# Side-chain mutations in a minibinder against a Streptomyces CBM-cenC domain-containing protein

## The covered surface

The binder covered a face of β-strands and the adjoining loops on its target, a CBM-cenC domain-containing protein from Streptomyces. This surface mixed exposed aromatic side chains with serines and threonines. All structures and effects reported here were computed, and none was measured.

Target sequence: MSFLINPSFEGKEDHWARINFANATTLGFDPVQGVSAKSGSIFLTLRSSVASGSVGQDVITPQGLTSISAFAWVRAGLDGPVSGALAIWQLDTDPNRPMPAAFVAGNEWTLVTSTLDFPNPTASKTIRIEVYVNEANKSLLIDSVNAF

Starting binder sequence: HMTEEELRAFIRKALDVFLEYVDYTDADFIQFVLLQFEQRGGDKGPLSLEDARELAREVIRERRQ

The predicted pose of the binder on its target:
Amino acid sequence: MSFLINPSFEGKEDHWARINFANATTLGFDPVQGVSAKSGSIFLTLRSSVASGSVGQDVITPQGLTSISAFAWVRAGLDGPVSGALAIWQLDTDPNRPMPAAFVAGNEWTLVTSTLDFPNPTASKTIRIEVYVNEANKSLLIDSVNAF
Amino acid sequence: HMTEEELRAFIRKALDVFLEYVDYTDADFIQFVLLQFEQRGGDKGPLSLEDARELAREVIRERRQ
Repeated sequence: MSFLINPSFEGKEDHWARINFANATTLGFDPVQGVSAKSGSIFLTLRSSVASGSVGQDVITPQGLTSISAFAWVRAGLDGPVSGALAIWQLDTDPNRPMPAAFVAGNEWTLVTSTLDFPNPTASKTIRIEVYVNEANKSLLIDSVNAF
Repeated sequence: HMTEEELRAFIRKALDVFLEYVDYTDADFIQFVLLQFEQRGGDKGPLSLEDARELAREVIRERRQ
């Protein structure tokens, strides 16, 4: 069971927020010529006028988890290959950051994944699942973002 | 490092999520398992990548019965 709400963007931006460089970041949901959604009928287009714009969702995990896995399907838009990253952040008490899972999206939907381990699994955690577009003025297409 | 039983439990949990939220192939799912196995340092433990692949195939077959 995934922790994320609206993971396939069928509700468009519902429960998703621009985070890094939010004022320079755009979320789009319009069709892209030649591209079918990986899940459902709608996918997210993430674009930023500066590098490393991002979109994400914050969630509270159940107690007792030893780790979180996240995955997403990513694809380039019509601007050619685009670099990005999938990150899991713990926001509560220790913001120690694992390396985000870096990727380069090409012209096919590609699965990317990241993990975060919890040394002290007894409490609920506030976590952030975040996808970055790491090149200015290129579109990153995102669908089916899940965490468990 | 994950034991075989811990990896199998992870794979079962992952497949439940894939069945709910993703239009995918068996190859997509297996790729996910292998990526997670590597990210968790499993390839430095006693199980090989091929062991992880076969466990993923076993769980897929288990679910189809």

The binder had 65 residues and three helices. Helix 1 lay over target Phe148 and Phe71, and the following loop ran past target Ser39, Ser144 and Trp73. Helix 2 crossed the strands from Trp73 towards Leu111, Thr113 and Thr115. Each mutant was made from, and compared with, the best design then available, called the baseline.

## The loop between helices 1 and 2

The first mutant had glutamate in place of Tyr21 and proline in place of Val22. Tyr21 had rested against target Ser2, Pro7 and Asn146, hydrogen bonding through its backbone to Ser39 and Ser144, while Val22 had touched target Phe71 and Trp73. With both mutations in the binder, predicted affinity rose, and this design became the baseline.

Glu21 hydrogen bonded to target Ser39, Ser144 and Asn146, whereas Pro22 only grazed Ser39 and Gly40. Binder Val17 also gained target Ser2, and binder Gln31 and Leu35 reached target Leu111. A carboxylate plausibly suited this patch of hydrogen-bond donors, and proline may have stiffened the loop, but their contributions were not separated.

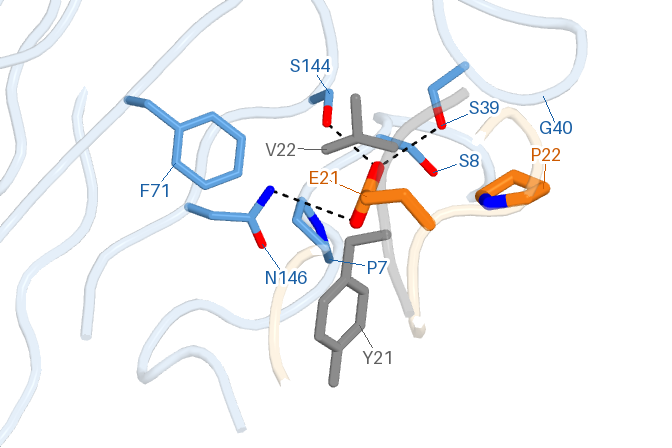
Glutamate in place of Tyr21 and proline in place of Val22 near target Ser39, Gly40, Phe71, Ser144 and Asn146, with old side chains gray, new ones orange and target residues blue. Each close-up shows one of several predicted models, with close polar atoms joined by dashes; some don't hold up in repeat predictions, and the text doesn't count them.

## Helices 1 and 3

Leucine was put in place of Phe10, which lay against target Phe148 from helix 1. The predicted result was essentially no change in binding, and the baseline stayed. Leu10 kept the contact, suggesting that a sizeable aliphatic side chain could serve here as well as a ring.

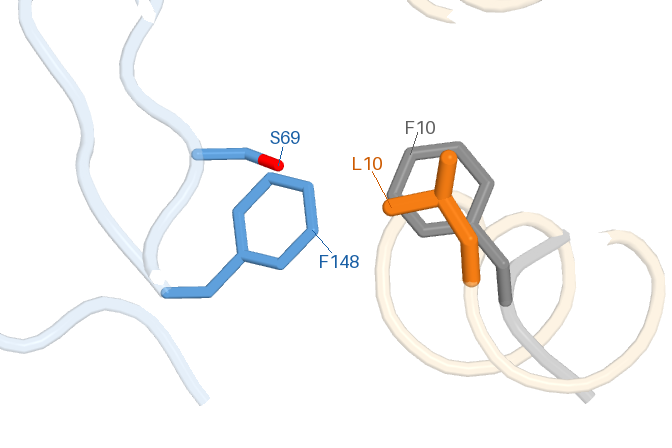
Leucine in place of Phe10, with target Ser69 and Phe148.

Glutamate in place of Arg57 reversed a charge on helix 3, at a position with no persistent target contact. The mutation counted as neutral for predicted binding and was not retained. Glu57 also stayed clear of the target, which probably explained why its charge mattered little.

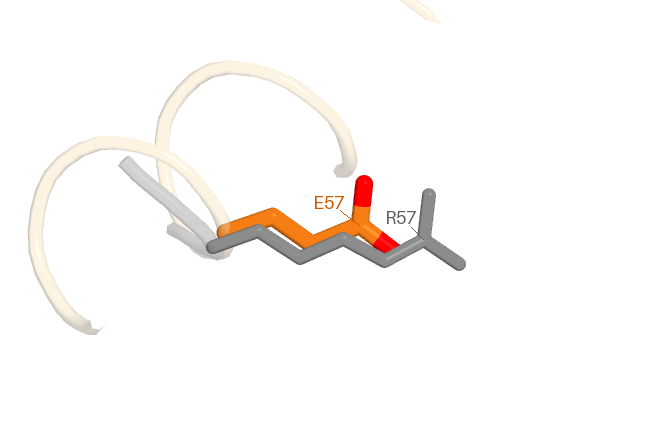
Glutamate in place of Arg57, with no target residue near enough to draw.

Another mutant had methionine in place of Phe18, the helix 1 residue resting on target Phe71. When this mutation was introduced, modelled affinity fell. Met18 still touched Phe71, but the salt bridge from binder Arg40 to target Asp117 disappeared. A flexible chain may have supported the interface less well than a rigid aromatic ring.

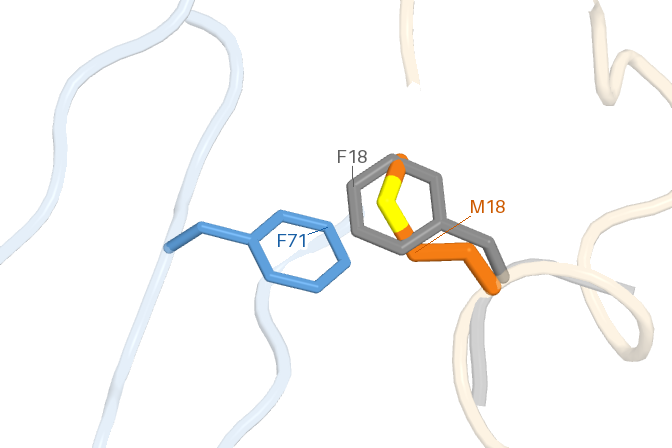
Methionine in place of Phe18, beside target Phe71.

## Helix 1 and the adjoining loop

Methionine in place of Lys13 was combined with leucine in place of Asp23. Lys13 had lain against target Phe148, and Asp23, in the loop, had hydrogen bonded to the backbone of target Gly40. The prediction for the pair was weaker binding.

Met13 kept its contact, while Leu23 exchanged the hydrogen bond for packing against target Lys38 and Trp73. Target Leu111 gained binder Phe18 but lost binder Gln31 and Leu35. Binder Gln36 found the backbone of target Ser114, and binder Arg40 lost its salt bridge. The new nonpolar contacts may not have repaid the polar ones surrendered, although neither mutation was tested alone.

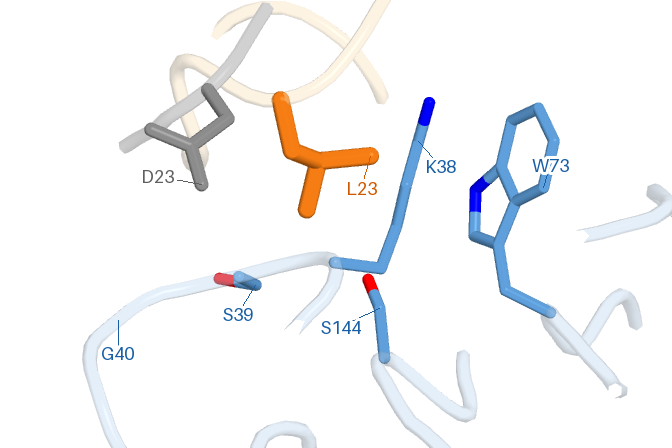
Leucine in place of Asp23, near target Lys38, Ser39, Gly40 and Trp73.

The next mutant carried tyrosine in place of Ala14, which touched target Phe148, and asparagine in place of Glu21, which bonded to target Ser39, Ser144 and Asn146. It represented a loss in predicted affinity.

Tyr14 met target Ser69 and Phe148 and bonded to the latter's backbone, but binder Phe10 and Lys13 lost that residue, and binder Val17 lost target Ser2. Asn21 held only Ser39. Binder Asp23 newly touched Ser39, and binder Tyr24 reached target Phe71 and Trp73. Crowding by tyrosine, the shorter reach of neutral asparagine, or both could have been responsible.

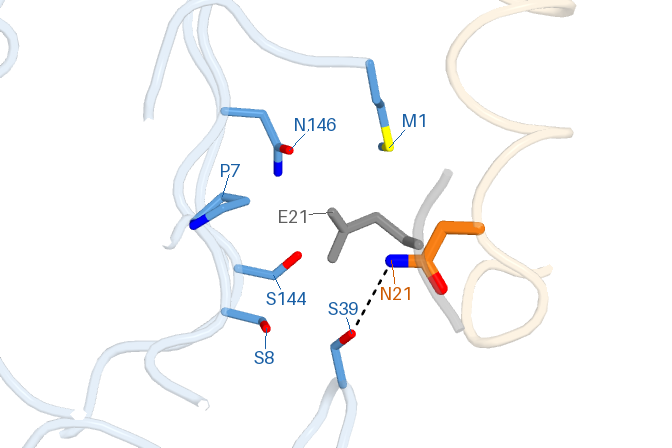
Asparagine in place of Glu21, near target Ser39, Ser144 and Asn146.

Lysine was then tried in place of Phe18, opposite target Phe71. With lysine in the binder, predicted affinity dropped sharply. No reliable bound arrangement emerged, so contacts could not be assigned. Together with the methionine result, this suggested that the position needed a rigid hydrophobic group and tolerated a partly buried charge especially poorly.

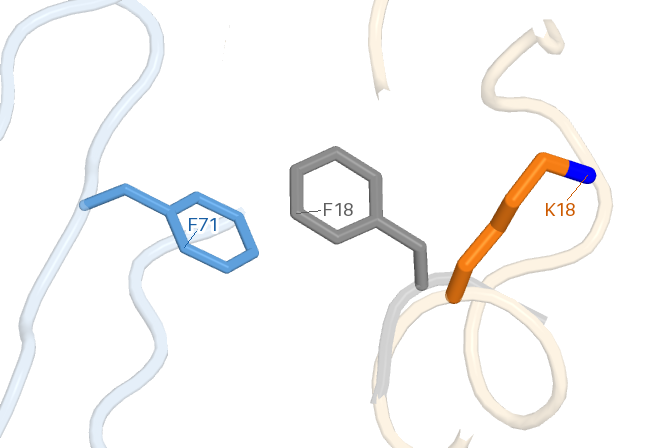
Lysine in place of Phe18, with target Phe71.

Proline in place of Glu21 removed the carboxylate from the loop residue bonded to target Ser39, Ser144 and Asn146. The computed outcome was poorer binding. Pro21 made no lasting target contact, and although binder Tyr24 picked up a hydrogen bond to Ser144, binder Arg40 lost target Asp117. This isolated mutation supported a role for the glutamate's hydrogen bonds, though proline could also have distorted the loop.

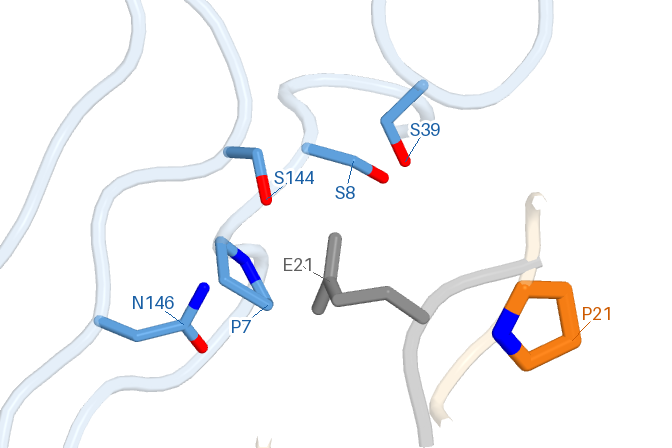
Proline in place of Glu21, near target Pro7, Ser39, Ser144 and Asn146.

## Helix 2 and its neighbouring helices

Valine in place of Phe10 was paired with methionine in place of Asp28. Phe10 had contacted target Phe148, while Asp28, on helix 2, had formed a salt bridge with target Lys38 and leaned on Trp73. The combination was judged detrimental to predicted binding.

Val10 only brushed target Ser67, Ser69 and Phe148, and Met28 kept Trp73 without the salt bridge. Binder Phe32 also lost target Leu111, and binder Gln39 its bond to target Thr115. Valine may have been too short where leucine had sufficed, and methionine could not pair with a charge; either might have accounted for the decline.

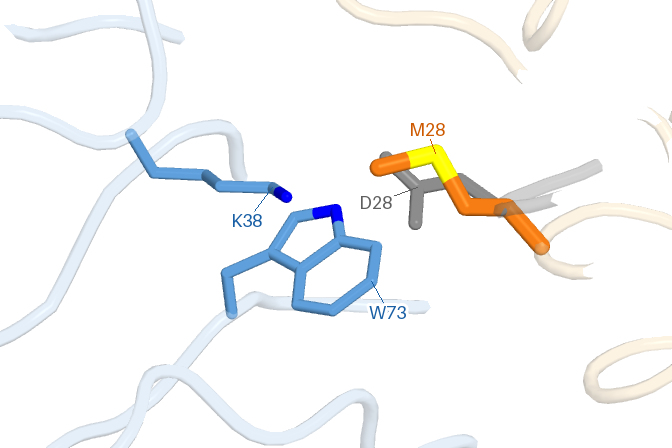
Methionine in place of Asp28, beside target Lys38 and Trp73.

Threonine was placed at the position of Phe32, whose ring extended from helix 2 to target Phe71, Leu111, Thr113 and Phe148. Upon this mutation, modelled affinity fell steeply. The complex could not be modelled with confidence. A small polar side chain presumably left much of this largely hydrophobic patch uncovered.

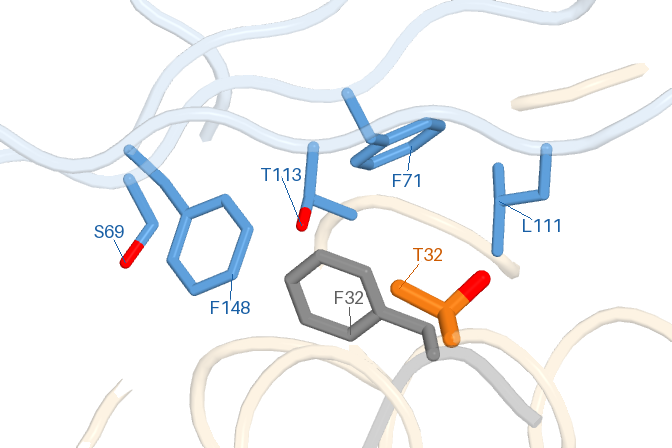
Threonine in place of Phe32, with target Phe71, Leu111, Thr113 and Phe148.

Methionine in place of Ala14 was tested with tyrosine in place of Asp28. The original residues had contacted target Phe148 and target Lys38 and Trp73, respectively. The prediction was much weaker binding, and no dependable placement of the binder was obtained. As in earlier mutants, enlarging residue 14 may have crowded Phe148, and removing the acid at 28 precluded the salt bridge. Neither position was varied alone, so the cause remained uncertain.

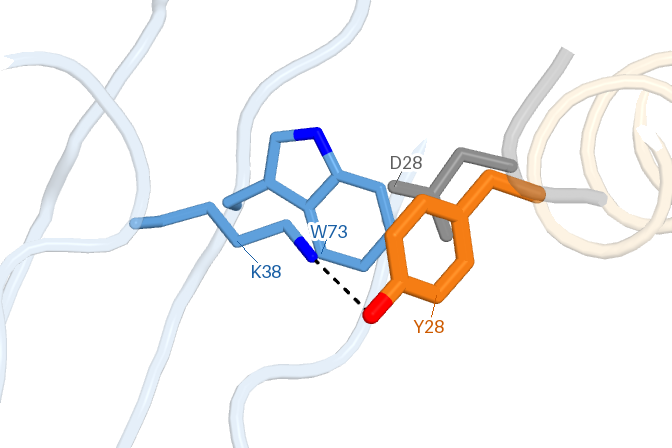
Tyrosine in place of Asp28, with target Lys38 and Trp73.

A further mutant had valine in place of Leu19 on helix 1 and isoleucine in place of Leu55 on helix 3. Neither leucine had consistently touched the target. The pair counted as a setback for predicted affinity. The new residues made no consistent contact either, so the interface offered no explanation. β-branched side chains favor helices less than leucine does and might have disturbed the binder's own fold.

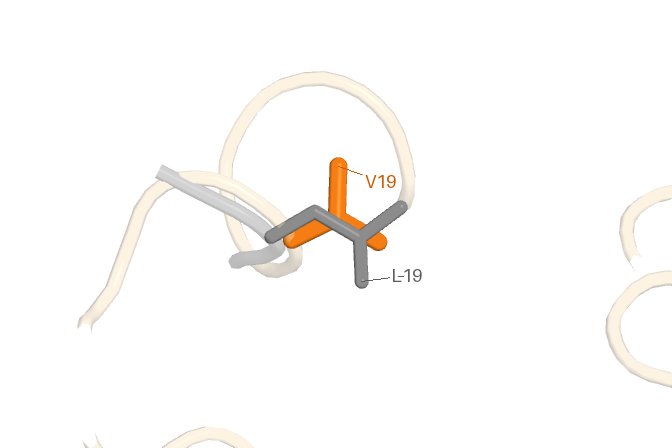
Valine in place of Leu19, with no target residue within drawing range.

Isoleucine in place of Phe32 put a branched hydrocarbon where the ring had spanned target Phe71, Leu111, Thr113 and Phe148. With it in the binder, computed affinity decreased greatly. Ile32 reached only Phe71 and Leu111, and binder Arg40 lost its salt bridge. Hydrophobicity was apparently insufficient without the breadth of the ring.

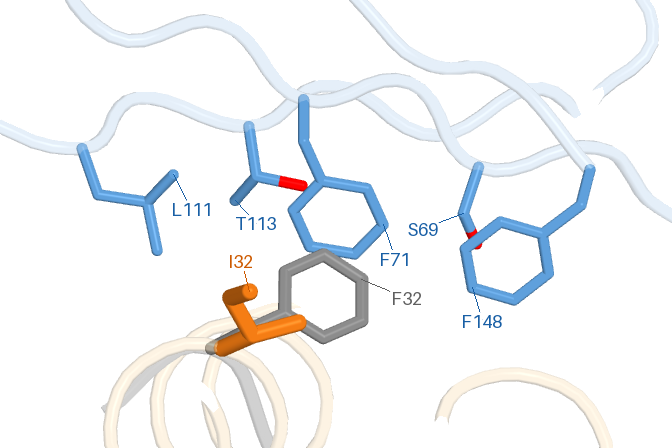
Isoleucine in place of Phe32, among target Phe71, Leu111, Thr113 and Phe148.

Valine in place of Phe32 presented a still smaller side chain to the same patch. The expected result was far poorer binding. Val32 likewise kept target Phe71 and Leu111 but missed Thr113 and Phe148. Binder Gln36 gained packing on Thr113 and a bond to the backbone of target Ser114, which seemingly could not replace the missing coverage.

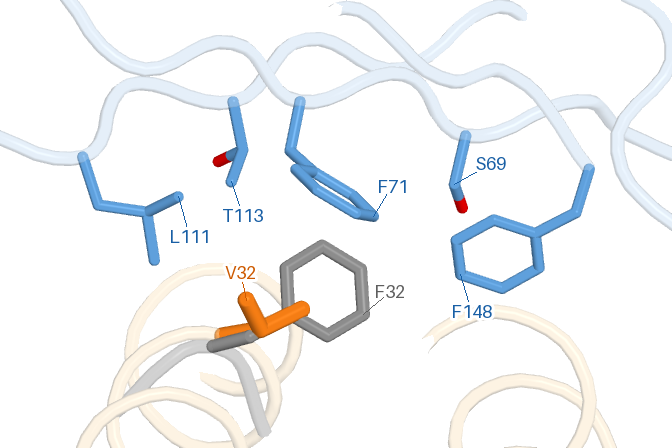
Valine in place of Phe32, facing target Phe71, Leu111, Thr113 and Phe148.

Glutamate in place of Phe32 introduced a charge at this site. The mutation ranked as a major loss in predicted affinity. Glu32 touched target Phe71 and hydrogen bonded to Thr113, and binder Gln36 again bonded to the target's Ser114 backbone. However, binder Gln36 and Gln39 both lost target Thr115, and binder Arg40 lost target Asp117. All the replacements at this position pointed to a need for a broad, flat, nonpolar side chain.

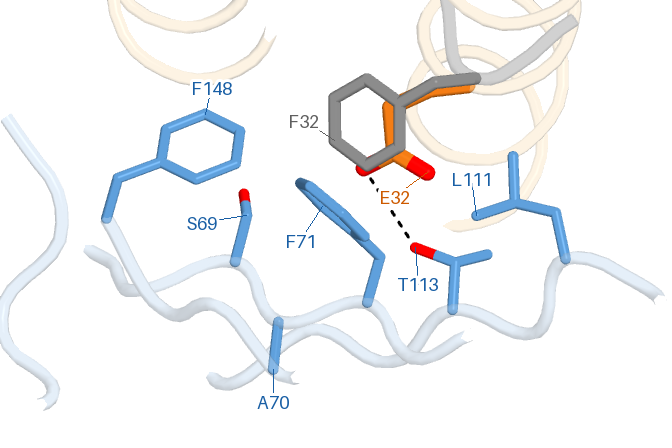
Glutamate in place of Phe32, near target Ser69, Phe71, Leu111, Thr113 and Phe148.

## The region around target Phe71

Leucine in place of Val17 was combined with methionine in place of Phe18. Val17 had nestled among target Met1, Ser2, Phe71, Asn146 and Phe148, and Phe18 had rested on Phe71. When both mutations were present, predicted affinity fell markedly.

Leu17 lost Phe71 and Asn146, while Met18 kept Phe71. Binder Pro22 settled against target Ser39, and the Arg40 salt bridge to the target was again absent. Because methionine alone had cost less, leucine probably added to the penalty by fitting the valine's niche poorly.

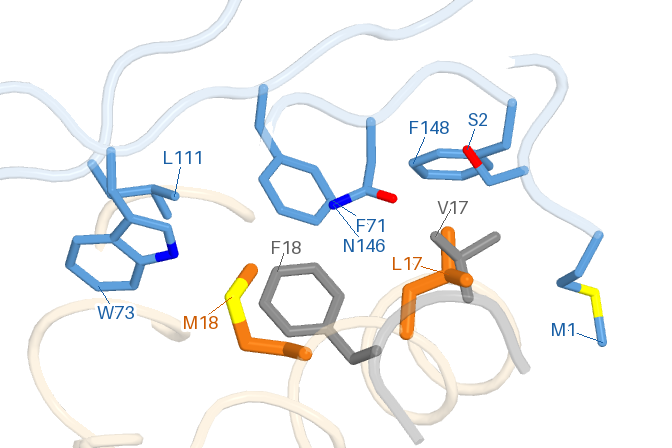
Leucine in place of Val17 and methionine in place of Phe18, near target Met1, Ser2, Phe71, Asn146 and Phe148.

Histidine was put in place of Tyr24, a loop residue without a stable target contact in the baseline. The prediction was stronger binding, and the mutant became the new baseline.

His24 lay against target Phe71 and Trp73 and hydrogen bonded to Trp73 and Ser144. Nearby, binder Glu20 bonded to the backbone of target Ser2, and binder Glu21 and Asp23 packed against target Ser144 and Ser39, respectively. The compact imidazole, which can both donate and accept hydrogen bonds, probably suited this junction of aromatic and polar residues better than tyrosine.

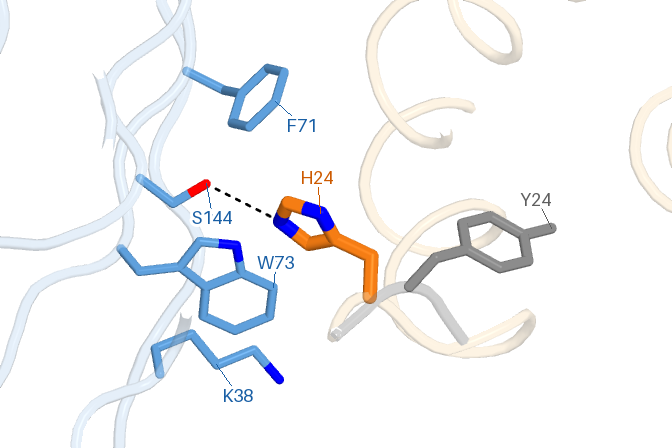
Histidine in place of Tyr24, with target Lys38, Phe71, Trp73 and Ser144.

## The complete interface

The best design carried glutamate in place of Tyr21, proline in place of Val22 and histidine in place of Tyr24. Its interface was modelled with confidence, and its predicted binding was far better than that of the starting design.

Final binder sequence: HMTEEELRAFIRKALDVFLEEPDHTDADFIQFVLLQFEQRGGDKGPLSLEDARELAREVIRERRQ

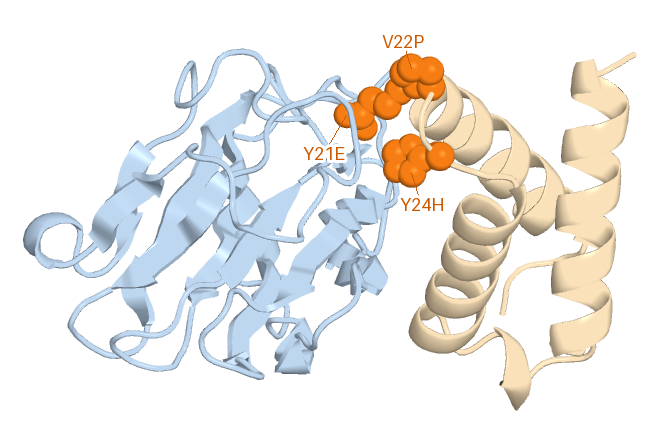
The final complex, with the target pale blue, the binder pale orange and side chains that differed from the start as orange spheres.

The predictions favored a hydrophobic center over target Phe71, Leu111 and Phe148, formed by phenylalanines at binder positions 32 and 18 and a compact valine at 17. Position 10 accepted phenylalanine or leucine. In the loop, they favored glutamate at 21 for target Ser39, Ser144 and Asn146, and histidine at 24 for target Phe71, Trp73 and Ser144, with proline at 22 untested on its own.

Paired mutations gave weaker support for keeping a small residue at binder position 14, aspartates at 23 and 28 opposite target Gly40 and Lys38, and leucines at 19 and 55. Binder Gln36, Gln39 and Arg40 were never mutated, but supplied polar contacts along the target strands. Above all, the predictions argued against shrinking the side chain at 32, placing charge at 18 or 32, or giving up the loop's hydrogen bonds.